# Designing a minibinder against a zebra mussel NTR domain

The target is an NTR domain-containing protein from the zebra mussel, Dreissena polymorpha, and the sequence here may be just one domain of it.

Target sequence: MNIANVLLALSAGFFWYGEACRCGIVEERDRYCRAEWAMIGNVVSSTVVGNERIYTVIVRLSLKGNTGYAPVQVYTPTEGSVCGVTLDVNKNYLLAGSYLEKRLHLGLCSIAREMTRKEVYIYSPPYC

Starting binder, 64 residues: QSKYDQLYDLLDKYESSEEGFQAREFFRYYYRNPNDPDASEKQAKKYLKDFPELLEEFLKIIRQ

The two are predicted to dock like this:
Amino acid sequence: MNIANVLLALSAGFFWYGEACRCGIVEERDRYCRAEWAMIGNVVSSTVVGNERIYTVIVRLSLKGNTGYAPVQVYTPTEGSVCGVTLDVNKNYLLAGSYLEKRLHLGLCSIAREMTRKEVYIYSPPYC
Amino acid sequence: QSKYDQLYDLLDKYESSEEGFQAREFFRYYYRNPNDPDASEKQAKKYLKDFPELLEEFLKIIRQ
Repeated sequence: MNIANVLLALSAGFFWYGEACRCGIVEERDRYCRAEWAMIGNVVSSTVVGNERIYTVIVRLSLKGNTGYAPVQVYTPTEGSVCGVTLDVNKNYLLAGSYLEKRLHLGLCSIAREMTRKEVYIYSPPYC
Repeated sequence: QSKYDQLYDLLDKYESSEEGFQAREFFRYYYRNPNDPDASEKQAKKYLKDFPELLEEFLKIIRQ
């Protein structure tokens, strides 16, 4: 395989990859209803292991699915090209995502919305 | 300290308890109905009937 063929393959992958990091599901209700789990959580730390970022999260309120007991680990890719989610430490979030290999996972079309102190207490999940 | 800051402090104090679950349900009602004190006190007594110390703490704050 020559250098020109390798460059063309990388370019094609790059175009698709950049477009794939935009969620077509706009409404938070629809993202919530597609999610397998949801919680209100406080992000207390993060670490990187290989291509994964691992957040330690205190579960303040479990909303949907099996979120486990506080603290729990929430996984997301480290690379922007794989649509990873960035969370700030010492912040409260509405989190909703999928299970990947039995782990709590955040990625494309996940919910990761910072919550004020008020929102933590008044938030009501939508009906699905 | 504002009334809402006092309410948040109270909710934090009880967050991990059965009392806290009922307090959260009452607070959600109160937040949506802030200008009806008689209804708010009625709902506080309903949600917190089994938790008289917490009920009194809420009533002191909302009556300010």

The starting binder meets the target at strand residues Arg60 and Leu61 and along a largely helical stretch from Arg117 to Ser124. This site mixes positive charges with the nonpolar surfaces of Leu61, Tyr121 and Ile122.

All structures and effects on binding here are computed, not measured, and reflect how a structure prediction model judges the interface. Each trial mutates the best design so far, called the template. Mutations are always in the binder.

## The first two helices and their connecting loop

Problem 1. What follows from changing arginine 28 to phenylalanine in the second helix?

Solution. By the model, the variant is far less likely to bind. Binder Arg28 lies against target Ile122 and hydrogen-bonds to Ser124, whereas the variant cannot be placed reliably. Phenylalanine offers nonpolar surface but no side-chain hydrogen bonds, so this position probably needs a flexible chain with a polar tip.

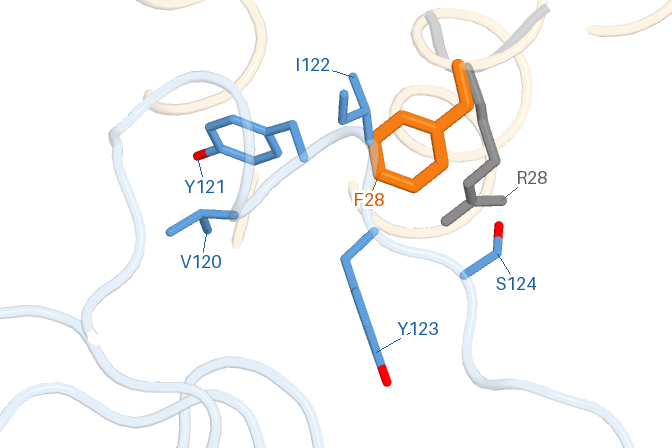
Arginine 28 to phenylalanine beside target Val120 to Ser124, overlaid on the template's pose, with the old side chain gray, the new one orange and target residues blue. The close-ups each come from a single predicted structure, whose polar contacts are dashed; the text goes by what most predictions agree on, which may be fewer bonds.

Problem 2. How does the design fare with glutamate 15 to glutamine in the loop and phenylalanine 27 to asparagine in the second helix?

Solution. Binding becomes far less likely in the model. Binder Glu15 forms a salt bridge with target Arg60, and binder Phe27 covers target Tyr121 and Ile122. Glutamine removes the charge, and asparagine replaces a broad ring with a small polar group. No dependable pose emerges, and either mutation could be responsible.

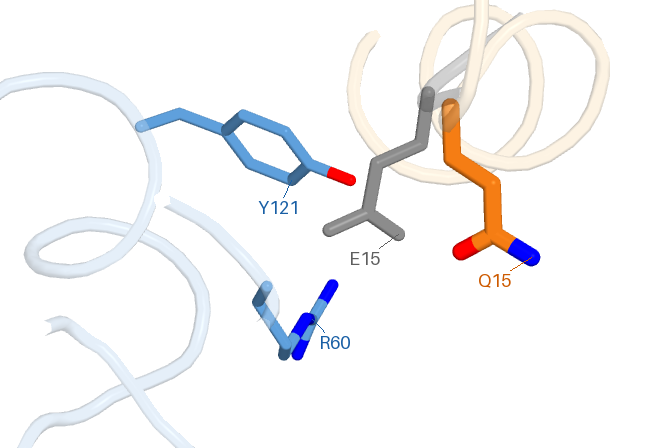
Glutamate 15 to glutamine near target Arg60 and Tyr121, overlaid on the template's pose.

Problem 3. What if glutamate 15 to glutamine comes with arginine 24 to tyrosine in the second helix?

Solution. The model rates this pair far less likely to bind. Binder Arg24 rests on target Leu61 and Tyr121 and hydrogen-bonds to the backbone of Val120. A rigid tyrosine may be unable to follow the same path, but the variant's position is uncertain and the loss of Glu15's charge confounds the comparison.

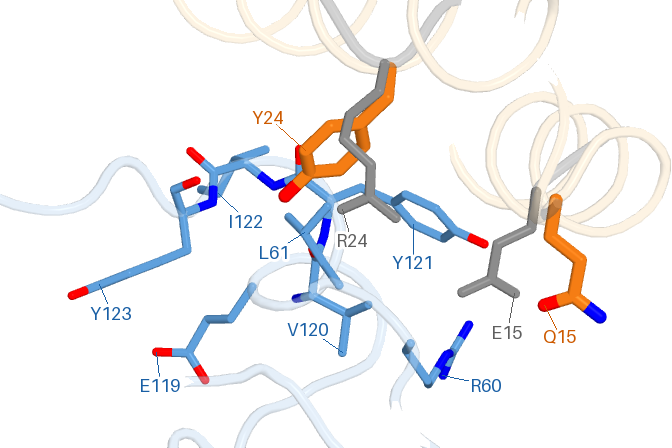
Arginine 24 to tyrosine and glutamate 15 to glutamine on the template's pose, with target Arg60, Leu61 and Glu119 to Tyr123.

Problem 4. In the first helix, what is the effect of aspartate 9 to asparagine with aspartate 12 to leucine?

Solution. The predicted chance of binding drops steeply. Both binder aspartates form salt bridges with target Arg117, and Asp12 also pairs with Arg60 and hydrogen-bonds to Tyr121. The variant has no trustworthy pose. Removing two negative charges opposite arginines is a plausible cause, though their shares cannot be separated.

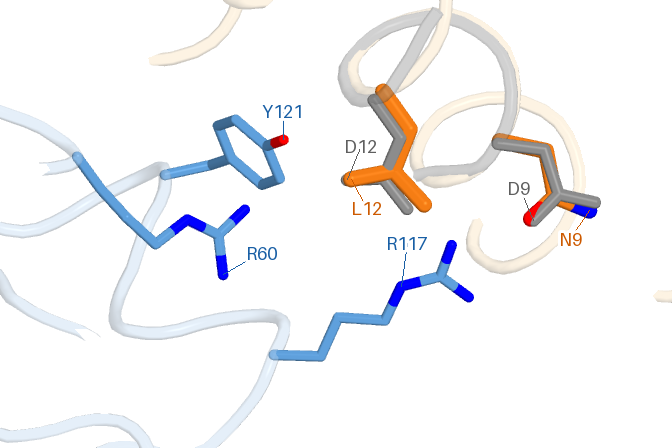
Aspartate 12 to leucine and aspartate 9 to asparagine on the template's pose, with target Arg60, Arg117 and Tyr121.

Problem 5. What comes of tyrosine 8 to glutamine in the first helix with phenylalanine 27 to tryptophan?

Solution. This variant is far less likely to bind, according to the model. Binder Tyr8 leans on target Arg117 and Lys118, while Phe27 lies over Tyr121 and Ile122. Glutamine gives up one ring and tryptophan enlarges the other, so lost packing or crowding could explain why the model finds no convincing arrangement.

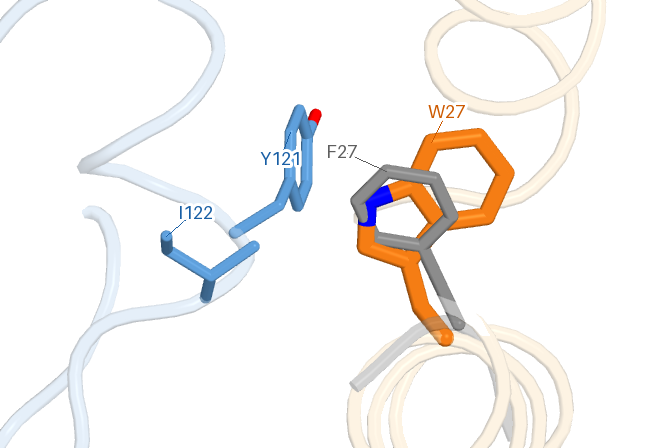
Phenylalanine 27 to tryptophan beside target Tyr121 and Ile122, overlaid on the template's pose.

## The surroundings of the contact face

Problem 6. What does glutamate 25 to arginine do in the second helix?

Solution. It makes binding more likely by the model, and the variant becomes the template. Neither side chain touches the target consistently, so contacts do not explain the gain. The charge reversal might act indirectly, through the binder's own electrostatics.

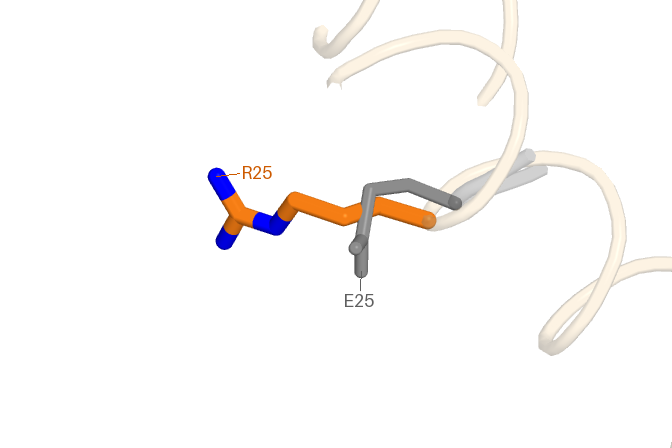
Glutamate 25 to arginine, with no target residue near enough to draw.

Problem 7. With Arg25 carried forward, what about glutamine 6 to arginine in the first helix?

Solution. The modelled likelihood of binding is about the same, and the template stays. Position 6 makes no lasting contact with either side chain, so the added positive charge has no apparent partner.

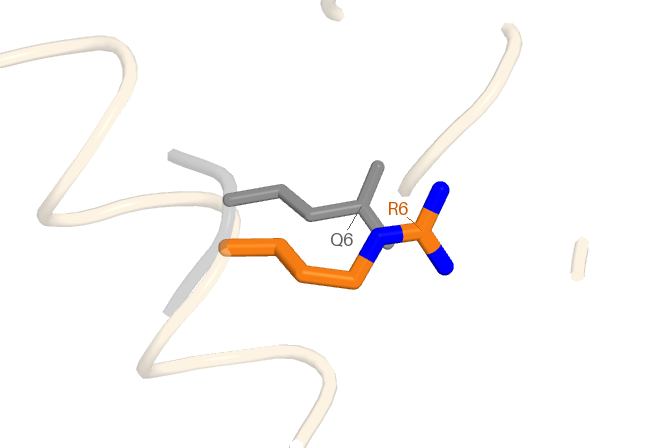
Glutamine 6 to arginine, with no target residue in range.

Problem 8. What happens when glutamine 6 to arginine is joined by glutamine 43 to glutamate in the third helix?

Solution. The model sees essentially no change in the chance of binding. Neither position engages the target before or after, and the added charges cancel overall.

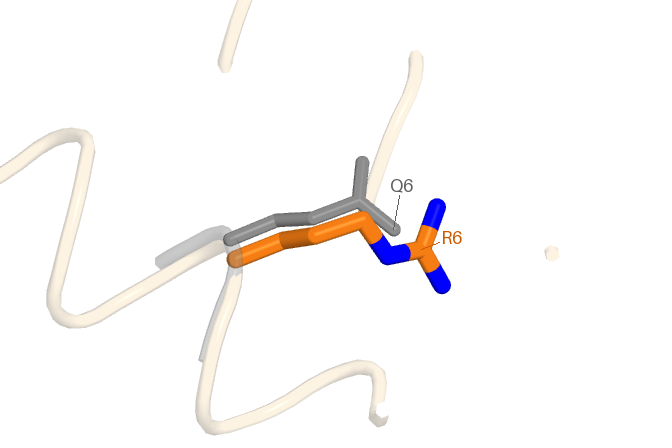
Glutamine 6 to arginine in the paired variant, with no target residue close by.

Problem 9. And glutamine 43 to glutamate alone?

Solution. Predicted binding is about as likely as before, and the mutation is not kept. Residue 43 has no steady target partner in either form. Since each mutation is neutral alone, the previous result is unlikely to hide two opposing effects.

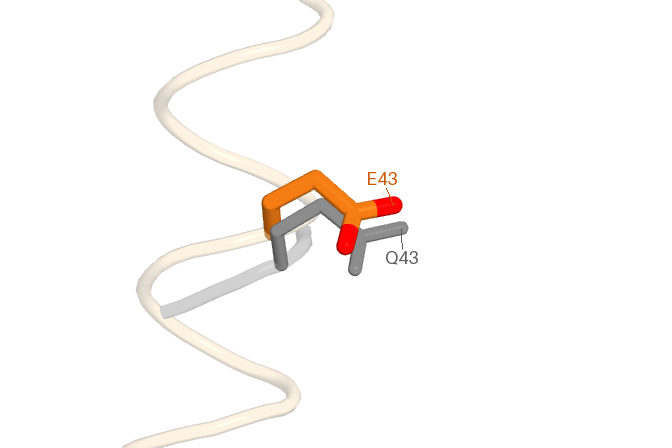
Glutamine 43 to glutamate, with no target residue near enough to show.

## The face opposite target Arg60

Problem 10. How do leucine 11 to isoleucine and aspartate 12 to lysine affect the first helix's contacts?

Solution. By the model, binding is far less likely. Binder Leu11 sits against target Tyr121, and Asp12 pairs with Arg60 and Arg117. Lysine would bring a positive charge to those arginines, while isoleucine branches near the backbone and suits helices less well. The pose becomes unreliable. Both replacements of Asp12 suggest that its acid matters, though neither is tested alone.

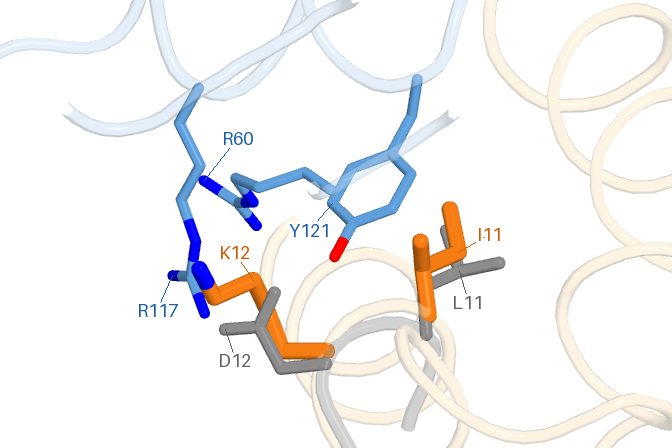
Aspartate 12 to lysine and leucine 11 to isoleucine on the template's pose, with target Arg60, Arg117 and Tyr121.

Problem 11. What results from two loop mutations, glutamate 15 to proline and asparagine 33 to histidine?

Solution. The pair leaves the design far less likely to bind in the model. Binder Pro15 still touches target Arg60 but lacks glutamate's salt bridge to it and hydrogen bond to Tyr121. Position 33 has no steady contact either way.

Elsewhere, binder Tyr8 and Asp12 gain packing against target Tyr121, and binder Ser16 meets target Tyr69. However, Tyr8 leaves target Lys118, and both Asp9 and Asp12 lose their bridges to Arg117. The new contacts seem not to repay the losses, but neither mutation can be singled out.

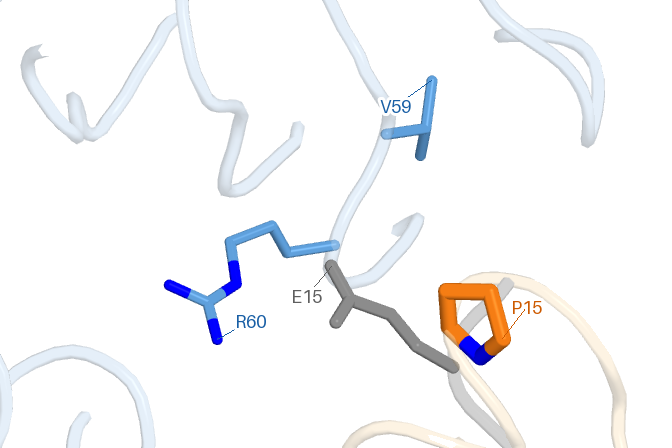
Glutamate 15 to proline near target Val59 and Arg60, with the earlier binder overlaid on the new pose.

## The binder's amino terminus and outlying positions

Problem 12. What is the effect of glutamine 1 to asparagine with phenylalanine 51 to tyrosine, both in loops?

Solution. The variant is less likely to bind, by the model. Neither position holds a target contact before or after, although binder Glu15 stops packing against target Arg60. That hints at an indirect shift without identifying its cause.

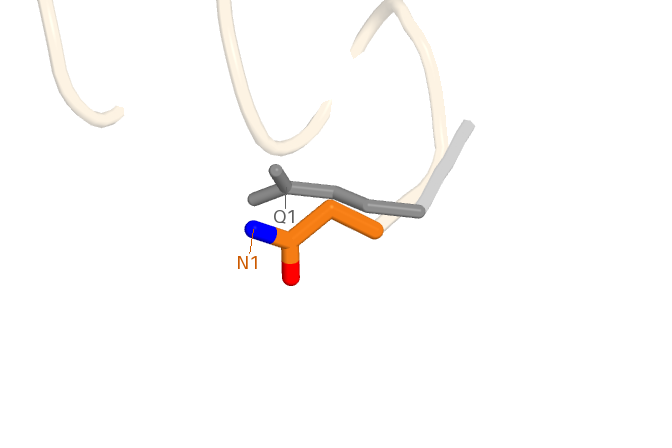
Glutamine 1 to asparagine, with no target residue within drawing range.

Problem 13. What if glutamine 1 to asparagine is paired with glutamine 6 to arginine?

Solution. The computed likelihood of binding falls sharply. Neither original residue has a steady target contact, yet the variant cannot be positioned with confidence. Arg6 alone is neutral, so suspicion falls on Asn1 or the combination, and contacts offer no explanation.

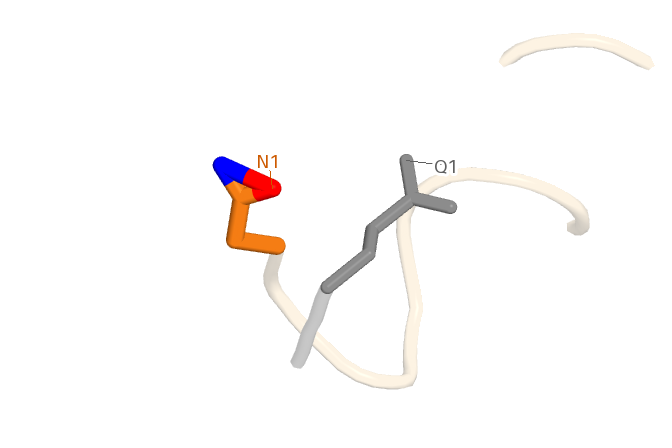
Glutamine 1 to asparagine overlaid on the template's pose, with no target residue nearby.

## The connecting loop and second helix

Problem 14. What follows from glutamate 15 to proline together with serine 16 to proline?

Solution. The model finds this variant far more likely to bind, and it becomes the template. Binder Pro15 gives up Glu15's contacts with target Arg60 and Tyr121. Where Ser16 only grazes target Val59 and Arg60, Pro16 nestles against Ile58, Val59 and Tyr69. Binder Phe21 also gains contact with target Val59. Binder Tyr8 moves from target Arg117 and Lys118 to Tyr121, and Asp12 trades a backbone hydrogen bond with Tyr121 for packing against it.

Proline's ring suits this nonpolar patch, and consecutive prolines may stiffen the loop in a useful shape. The Glu15 salt bridge appears dispensable here. Pro15 fares poorly alongside His33, which points to Pro16 or the proline pair, but Pro16 is never tested alone.

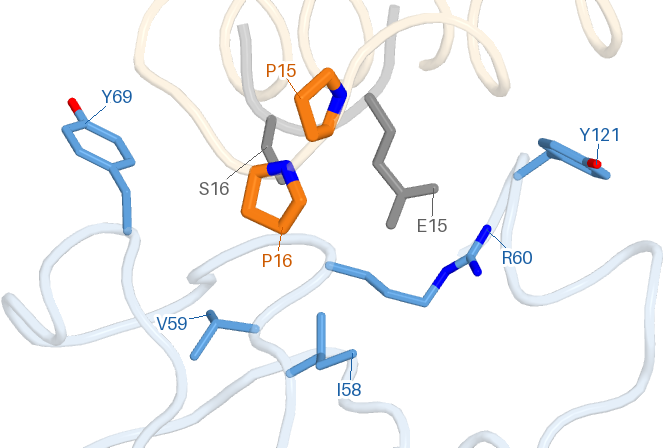
Serine 16 to proline and glutamate 15 to proline, with target Ile58, Val59, Arg60, Tyr69 and Tyr121.

Problem 15. With both prolines carried forward, what does glutamate 18 to aspartate do in the second helix?

Solution. Binding becomes less likely, by the model. Both side chains merely brush target Tyr69, so contacts do not account for the decline. Aspartate keeps the charge but is shorter and generally less favorable within helices, which might matter.

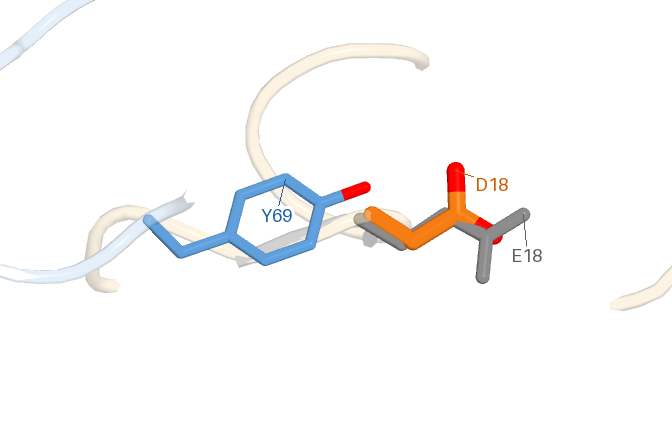
Glutamate 18 to aspartate near target Tyr69.

Problem 16. How does the second helix respond to phenylalanine 21 to lysine with arginine 28 to lysine?

Solution. The design is predicted to be far less likely to bind. Binder Phe21 spreads across target Val59 to Ser62 and Tyr69, whereas Lys21 holds no steady contact. In this template, binder Arg28 lies against target Leu61, Tyr121 and Ile122 and hydrogen-bonds to the backbones of Val120, Tyr121 and Tyr123. Lys28 keeps only the Ile122 and Tyr123 contacts and adds a bond to Ser124.

Binder Tyr8 and Asp12 revert toward their earlier contacts, Pro16 loses target Val59, and Arg25 loses target Leu61. Lysine probably replaces neither a flat aromatic face nor arginine's forked hydrogen-bonding tip, though the two effects are not separated.

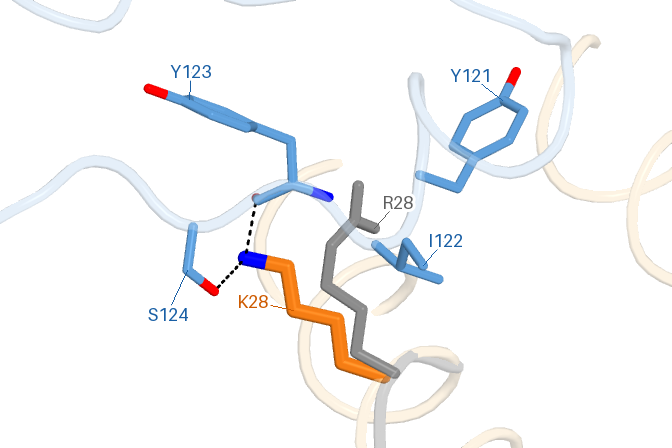
Arginine 28 to lysine beside target Tyr121 to Ser124, with the earlier binder overlaid on the new pose.

## The whole interface

The best design comes from trial 14 and carries glutamate 15 to proline, serine 16 to proline and glutamate 25 to arginine. By the model, it is far more likely to bind than the starting design, and its interface is predicted with confidence.

Final sequence: QSKYDQLYDLLDKYPPSEEGFQARRFFRYYYRNPNDPDASEKQAKKYLKDFPELLEEFLKIIRQ

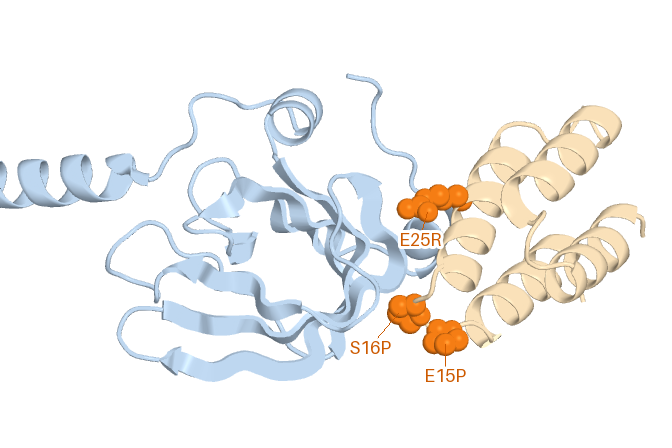
The final complex, with the target pale blue, the binder pale orange and the mutated side chains as orange spheres.

The predictions favor nonpolar cover for two target surfaces. Binder Pro16 and Phe21 cover the patch around target Ile58, Val59 and Tyr69, while binder Tyr8, Leu11 and Phe27 gather around target Tyr121. Binder Tyr31 lies on target Ile122 and hydrogen-bonds to Lys118.

They also favor an acid at binder position 12, facing target Arg60 and Tyr121, and long arginines along the second helix. Binder Arg24, Arg25 and Arg28 all rest on target Leu61. Arg25 now bonds to the backbone of target Ser62, Arg28 to the backbone around Tyr121, and Arg32 to Ser124.

The predictions disfavor phenylalanine at binder position 28 and, less plainly costly, aspartate at 18. Paired mutations also argue against removing the acid at 12, altering the rings at 21 and 27, or replacing Arg24 or Arg28, although individual blame there remains uncertain.